# Redesigning a binder, one mutation at a time

The target is a redoxin domain-containing protein from Anaerolineae bacterium.

Target sequence: MTWIRLEGEREFIDLLHLGEKEGLLRLGESYLVVVQSHPNPCKVCRSFCIDLLQALDNTASLKANLLIAADSPLQGMLPERPEIIPLPPRLPFANRIQKSLAEFSFDVSILLFDPYGSLWFAWVGDELDAPSLAKETVQWLSYLDIQCPE

Starting binder, the first reference: SERHRRAFEALKRAVREVLRRQGLEGAEVEFERKGDKANVVIRLSPDISDERYRELKRLLREAIQRMGYPVTVLSAIDGDSRLIVIFVELNN

Predicted starting complex, target first:
């Protein structure tokens, strides 16, 4: 299990535009963390999302949204937060994101996008229980925030 | 500020000295600063041993901590390269 640095890949940009067209997200404002949760969310998946939201709270200069890309009740098990992007199952975006993640060539559980929809980092592995993983996720977003050009 | 610029130059020297002592002065290193925050990216051969990689991260963390700065050291893979990525807050 490891972080993979990507080259600001644009392969998901059409999908993110679909989500924007459906009113689920807005490009240009916030980083995006996509979490691929287990279909039956375990205690670990829930704990990671809570820790991630807490780590984002501790980094006031960062704006980031969380998208949980699973056909699962996990979002209903989390505190209500404006950062959590809803994923209504009837909208095309919900099906398309799950399909797109399944077609990704790595067994990935976290994807980190900049505010413009470029993909910079992925966590490769099916477990979200690594110590400090939520903190590391936010640190990678902080890294990207320095890299952002003018 | 001038304080942050001086701290950043000291950071560069400290990182380069650790690399030199480890026989890695030829490694590709990128430094970037924005205000009171800095990034360091060190690109290493995929052939580096896990032990040497862990030791290098430890030495870099310790050298920067001795300067009095909060530091985070992250690991990543980029194509065939192993990366050490360092995030530093230049306020102390």

All structures and effects described here are computed by a structural model; they are plausible predictions that no experiment has checked.

## Step 1: V85S

Problem: V85, on the binder's fourth strand, packs against the target's W140 and Y143. Assume V85S were introduced. Is binding to the target predicted to drop?

Solution: No, it's predicted to stay about level, and the reference is unchanged. S85 still touches the target's W140 but loses Y143, and the binder's E32 loses its hydrogen bond to the target's Q147. The contacts don't show why these losses cost so little.

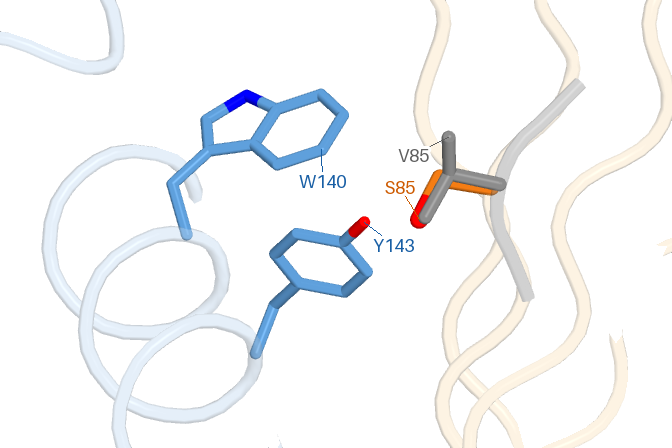
Close-up of V85S, with the old side chain in gray, the new one in orange, and the target's W140 and Y143 in blue. These views use one predicted model apiece and draw its polar contacts as dashes; some don't hold up in repeat predictions, and the text doesn't count them.

## Step 2: E32N

Problem: E32, on the binder's first strand, hydrogen-bonds to the target's Q147 and packs against it. Relative to the reference, would E32N be expected to raise or lower binding to the target?

Solution: Raise it, most likely. E32N is kept, and the design carrying it becomes the reference. N32 retains the hydrogen bond to Q147, while the binder's K34 gains a salt bridge with the target's D145. Some contacts from the binder's K37 and N39 to the target's Y143 and I146 disappear. A likely reason for the gain is that asparagine can still hydrogen-bond but sheds a negative charge close to the acidic D145.

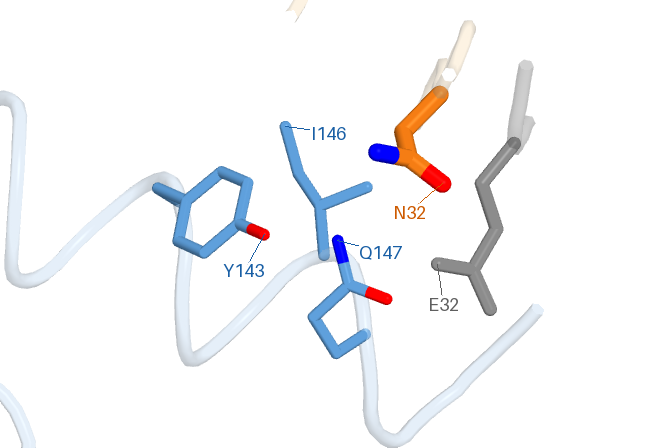
Close-up of E32N, with the target's Y143, I146 and Q147 drawn.

## Step 3: R33Y and I77Q

Problem: Two mutations arrive together. R33, on the first strand, only grazes the target's I146. I77, on the third, packs against the target's T2 and I4, and its backbone pairs with the backbones of W3 and R5. Does the binder bind the target better with R33Y and I77Q?

Solution: Yes, better, according to the model, and both mutations pass into the new reference. Y33 still only grazes I146. Q77 keeps the backbone pairing and the contact with I4 but lets go of T2. The K34 salt bridge with D145 also goes. The contacts don't explain the gain, and the two mutations can't be credited separately.

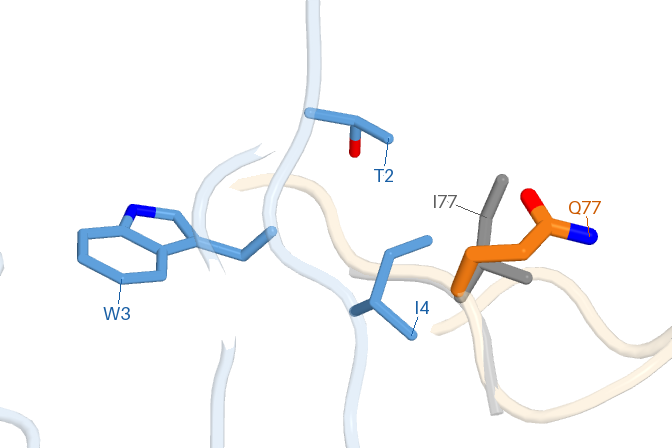
Close-up of I77Q, with the target's T2, W3 and I4 drawn.

## Step 4: L74R

Problem: L74, on the third strand, packs against the target's E136 and W140. Say whether L74R raises predicted binding.

Solution: It doesn't; it lowers it by a large margin in the model, so the reference stands. The model can't place R74 with any confidence. Arginine's charge probably suits a spot beside the aromatic W140 poorly, and the nearby acidic E136 doesn't appear to compensate.

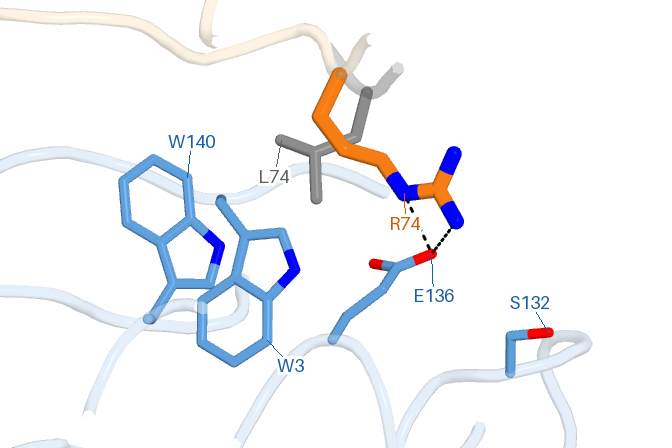
Close-up of L74R, with the target's W3, S132, E136 and W140 drawn.

## Step 5: K34R and D78T

Problem: K34, on the first strand, packs against the target's I146. D78, on the third, packs against the target's R5 and sits near E7, which shares its negative charge. Describe how the variant with K34R and D78T is predicted to bind the target compared with the reference.

Solution: It is expected to bind about as well as the reference, which doesn't change. R34 keeps I146 and adds a salt bridge with D145 and a hydrogen bond to that residue's backbone. T78 hydrogen-bonds to the backbone of R5. The added polar contacts bring no predicted gain, and the contacts don't say why.

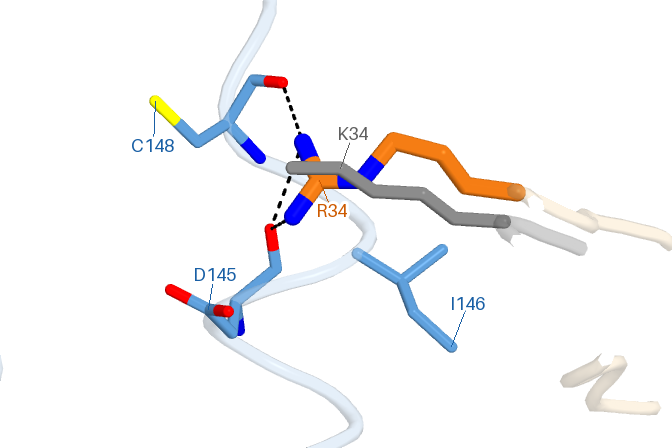
Close-up of K34R, with the target's D145, I146 and C148 drawn.

## Step 6: L74H

Problem: L74 still packs against the target's E136 and W140. Assume L74H were introduced. Is binding to the target predicted to drop?

Solution: Yes, predicted to drop sharply, and the reference remains. H74 touches E136 and gains a hydrogen bond to the target's Q139, but no longer packs against W140. The binder's A76 picks up W140 instead. The likely reason is that a polar ring replaces a greasy side chain where nonpolar contact matters more.

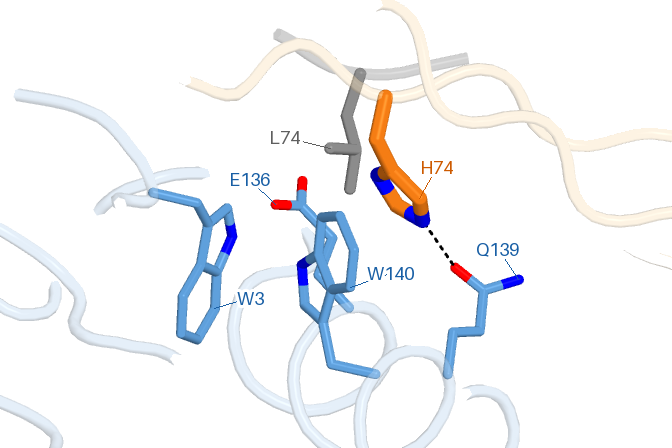
Close-up of L74H, with the target's W3, E136, Q139 and W140 drawn.

## Step 7: D78S

Problem: D78 packs against the target's R5, with the like-charged E7 close by. Relative to the reference, would D78S be expected to raise or lower binding to the target?

Solution: Neither; it would likely leave binding about unchanged, and the reference is retained. S78 gives up R5 and hydrogen-bonds to E7. Losing an attractive charge near R5 may be offset by losing a repulsive one near E7.

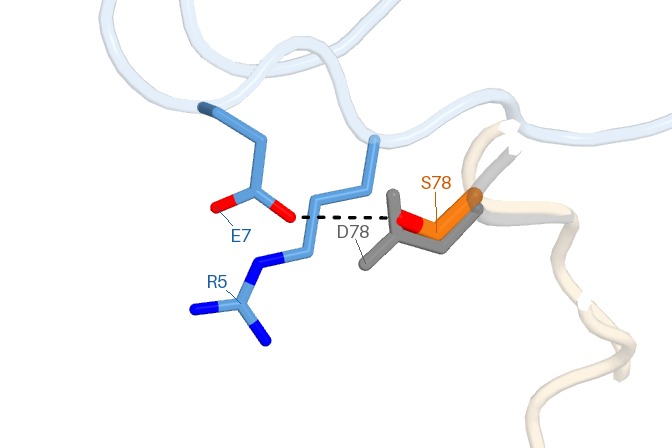
Close-up of D78S, with the target's R5 and E7 drawn.

## Step 8: Y33H and L74K

Problem: Y33 grazes the target's I146, while L74 packs against E136 and W140. Does the binder bind the target better with Y33H and L74K?

Solution: No, much worse in the model's estimate, so neither mutation is adopted. Neither new side chain settles into a position the model trusts. The pair can't be separated here, but a charged lysine in place of L74 is a plausible cause, given the large predicted losses with arginine and histidine there.

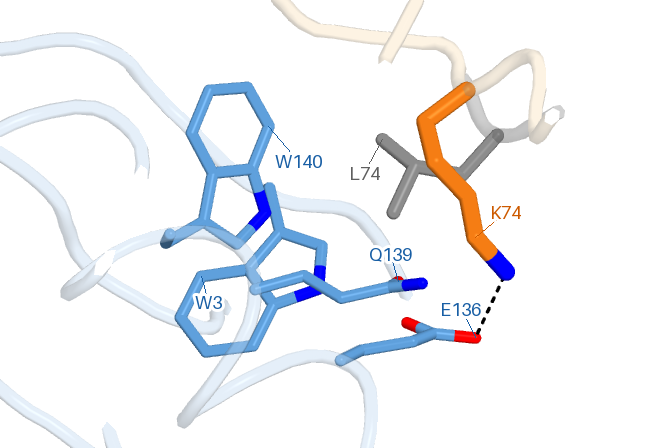
Close-up of L74K, with the target's W3, E136, Q139 and W140 drawn.

## Step 9: L74M

Problem: Methionine, unlike the earlier replacements for L74, is nonpolar. The leucine it would replace packs against the target's E136 and W140. Say whether L74M raises predicted binding.

Solution: It doesn't; the model has it lowering binding, though less severely than the polar replacements, and the reference holds. M74 touches E136, Q139 and W140, more than leucine did. However, the binder's E30 loses its salt bridge with the target's R5 and its hydrogen bond to Y143. Methionine's greater flexibility may also make it a poorer fit.

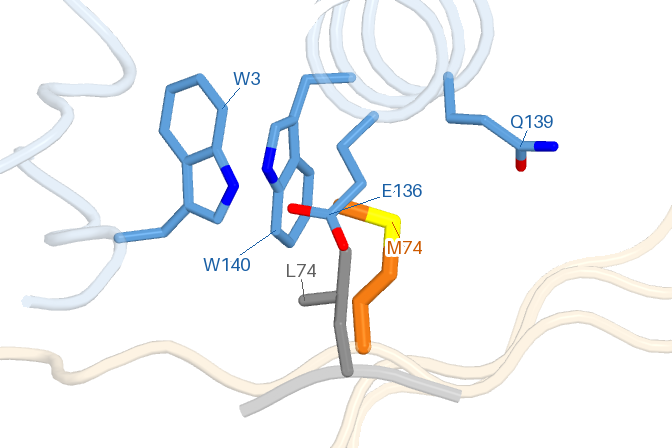
Close-up of L74M, with the target's W3, E136, Q139 and W140 drawn.

## Step 10: T72Q

Problem: T72, on the third strand, hydrogen-bonds to the target's Q139 and packs against it. Describe how the T72Q variant is predicted to bind the target compared with the reference.

Solution: It is expected to bind far more weakly than the reference, which is kept. Q72 makes the same two contacts with Q139, so the contacts don't account for the drop. Glutamine's extra length may simply be harder to accommodate.

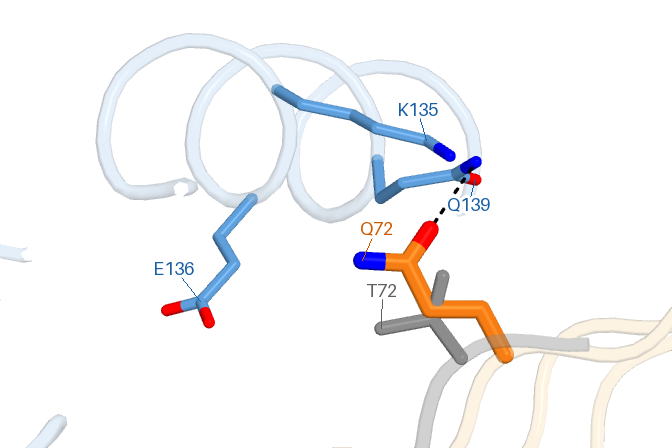
Close-up of T72Q, with the target's K135, E136 and Q139 drawn.

## Step 11: V41L

Problem: V41, on the second strand, packs against the target's Y143. Assume V41L were introduced. Is binding to the target predicted to drop?

Solution: No, it's predicted to rise. V41L is carried forward in a new reference. L41 packs against Y143 as valine did, and the binder's R43 now lies near the like-charged R5. Leucine's larger nonpolar side chain probably covers more of the tyrosine ring.

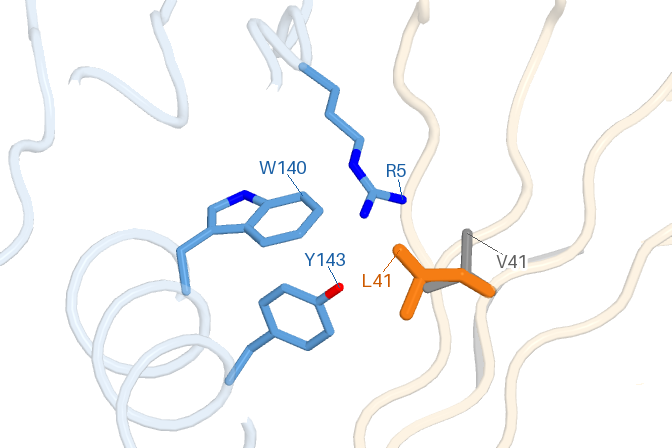
Close-up of V41L, with the target's R5, W140 and Y143 drawn.

## Step 12: D78T and V85N

Problem: D78 packs against the target's R5 near E7, and V85 packs against W140. Relative to the reference, would D78T and V85N together be expected to raise or lower binding to the target?

Solution: Lower it, most likely, and by a lot; the reference is untouched. T78 hydrogen-bonds to E7 and to the backbone of R5, and N85 still packs against W140. Elsewhere, E30 loses its salt bridge with R5 and T72 its hydrogen bond to Q139. Suspicion leans toward V85N, since D78T was predicted neutral alongside K34R, but the pair isn't separated.

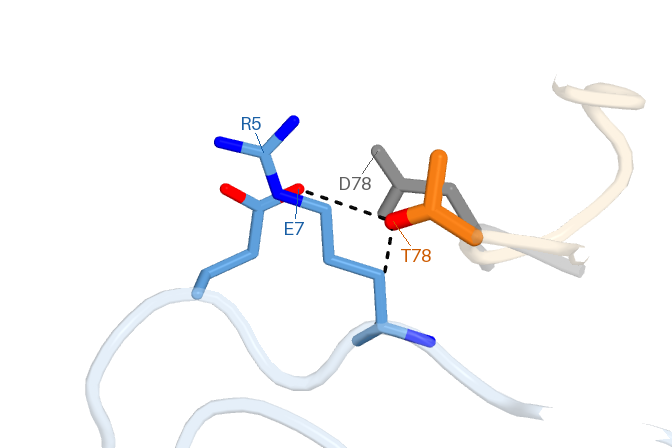
Close-up of D78T, with the target's R5 and E7 drawn.

## Step 13: E30M

Problem: E30, on the first strand, forms a salt bridge with the target's R5, and hydrogen-bonds to and packs against Y143. Does the binder bind the target better with E30M?

Solution: No, far worse by prediction, and the reference stays put. M30 makes no lasting contact with the target. The binder's D78 takes up a salt bridge with R5, yet this doesn't rescue the design. Methionine has no charge to pair with R5, which likely explains much of the loss.

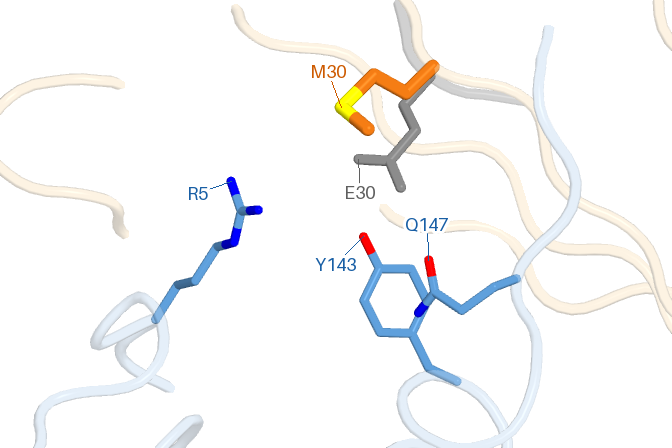
Close-up of E30M, with the target's R5, Y143 and Q147 drawn.

## Step 14: E30R

Problem: The same E30, with its salt bridge to R5 and its contacts with Y143, is now exchanged for a positive residue. Say whether E30R raises predicted binding.

Solution: It doesn't; it lowers it greatly in the model, and the reference survives. R30 sits near the target's R5 and loses Y143. D78 again forms a salt bridge with R5, and N39 gains a hydrogen bond to Q147. Attraction has probably given way to repulsion between two positive charges.

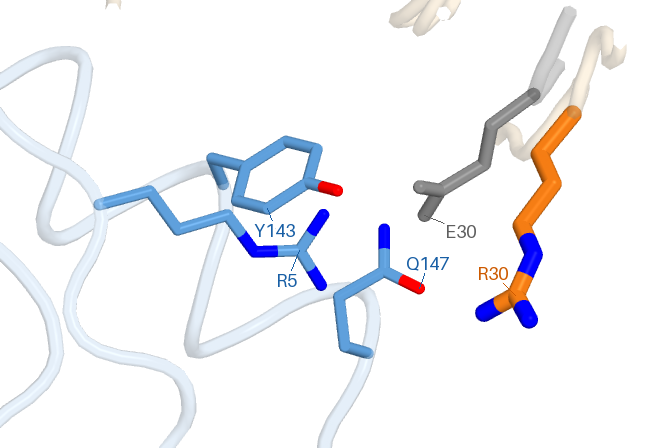
Close-up of E30R, with the target's R5, Y143 and Q147 drawn.

## Step 15: F87S

Problem: F87, on the fourth strand, packs against the target's Q139 and W140. Describe how the F87S variant is predicted to bind the target compared with the reference.

Solution: It is expected to bind more weakly than the reference, which is retained. S87 has no stable contact with the target, and E30 loses its contacts with R5 and Y143. K34 and N39 gain hydrogen bonds to the target's backbone, without making up the difference. Serine is likely too small and polar to replace an aromatic ring beside W140.

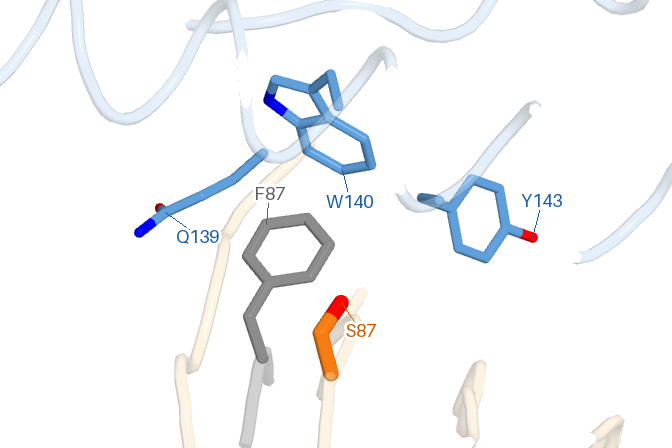
Close-up of F87S, with the target's Q139, W140 and Y143 drawn.

## Step 16: K34S

Problem: K34 packs against the target's I146. Assume K34S were introduced. Is binding to the target predicted to drop?

Solution: No, predicted to stay about level, with the reference unchanged. S34 still packs against I146. Lysine's length and charge therefore seem to add little here.

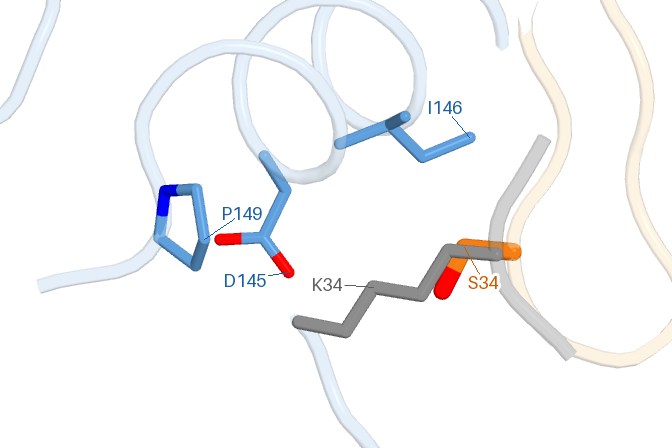
Close-up of K34S, with the target's D145, I146 and P149 drawn.

## The final design

The best design is the reference set at step 11, carrying E32N, R33Y, I77Q and V41L. It is predicted to bind far better than the starting binder.

Final binder: SERHRRAFEALKRAVREVLRRQGLEGAEVEFNYKGDKANVLIRLSPDISDERYRELKRLLREAIQRMGYPVTVLSAQDGDSRLIVIFVELNN

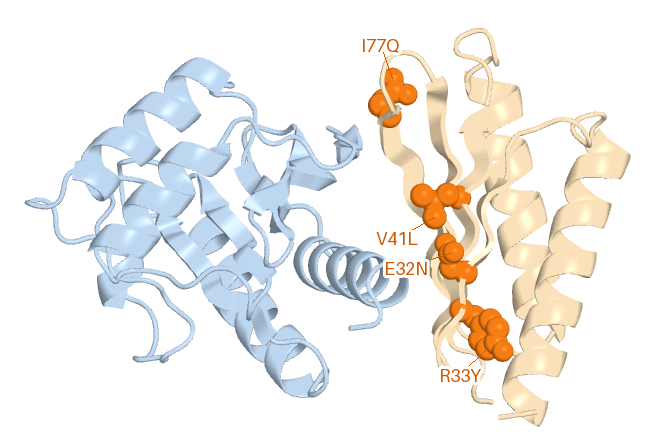
The whole final complex, with the target in pale blue, the binder in pale orange, and the side chains that differ from the start as orange spheres.

## What this target wants from a binder

The predictions favor a nonpolar patch facing the target's W140 and Y143. Position 74 should stay leucine: arginine and histidine are predicted to be very costly, lysine looks so too, though it was tried only with Y33H, and even methionine loses ground. Position 87 favors an aromatic phenylalanine over serine, and position 41 a leucine over the smaller valine.

Beside that patch, position 30 needs a negative side chain to face the target's R5; avoid neutral or positive replacements. Position 72 favors compact threonine over longer glutamine. At position 32, asparagine is preferred to glutamate near the target's Q147.

Positions 34 and 78 look tolerant, so they are poor places to seek large gains. Position 85 is less clear: serine was neutral in the starting design, but asparagine came with a large predicted loss alongside D78T. R33Y and I77Q helped as a pair, so how much each matters remains open.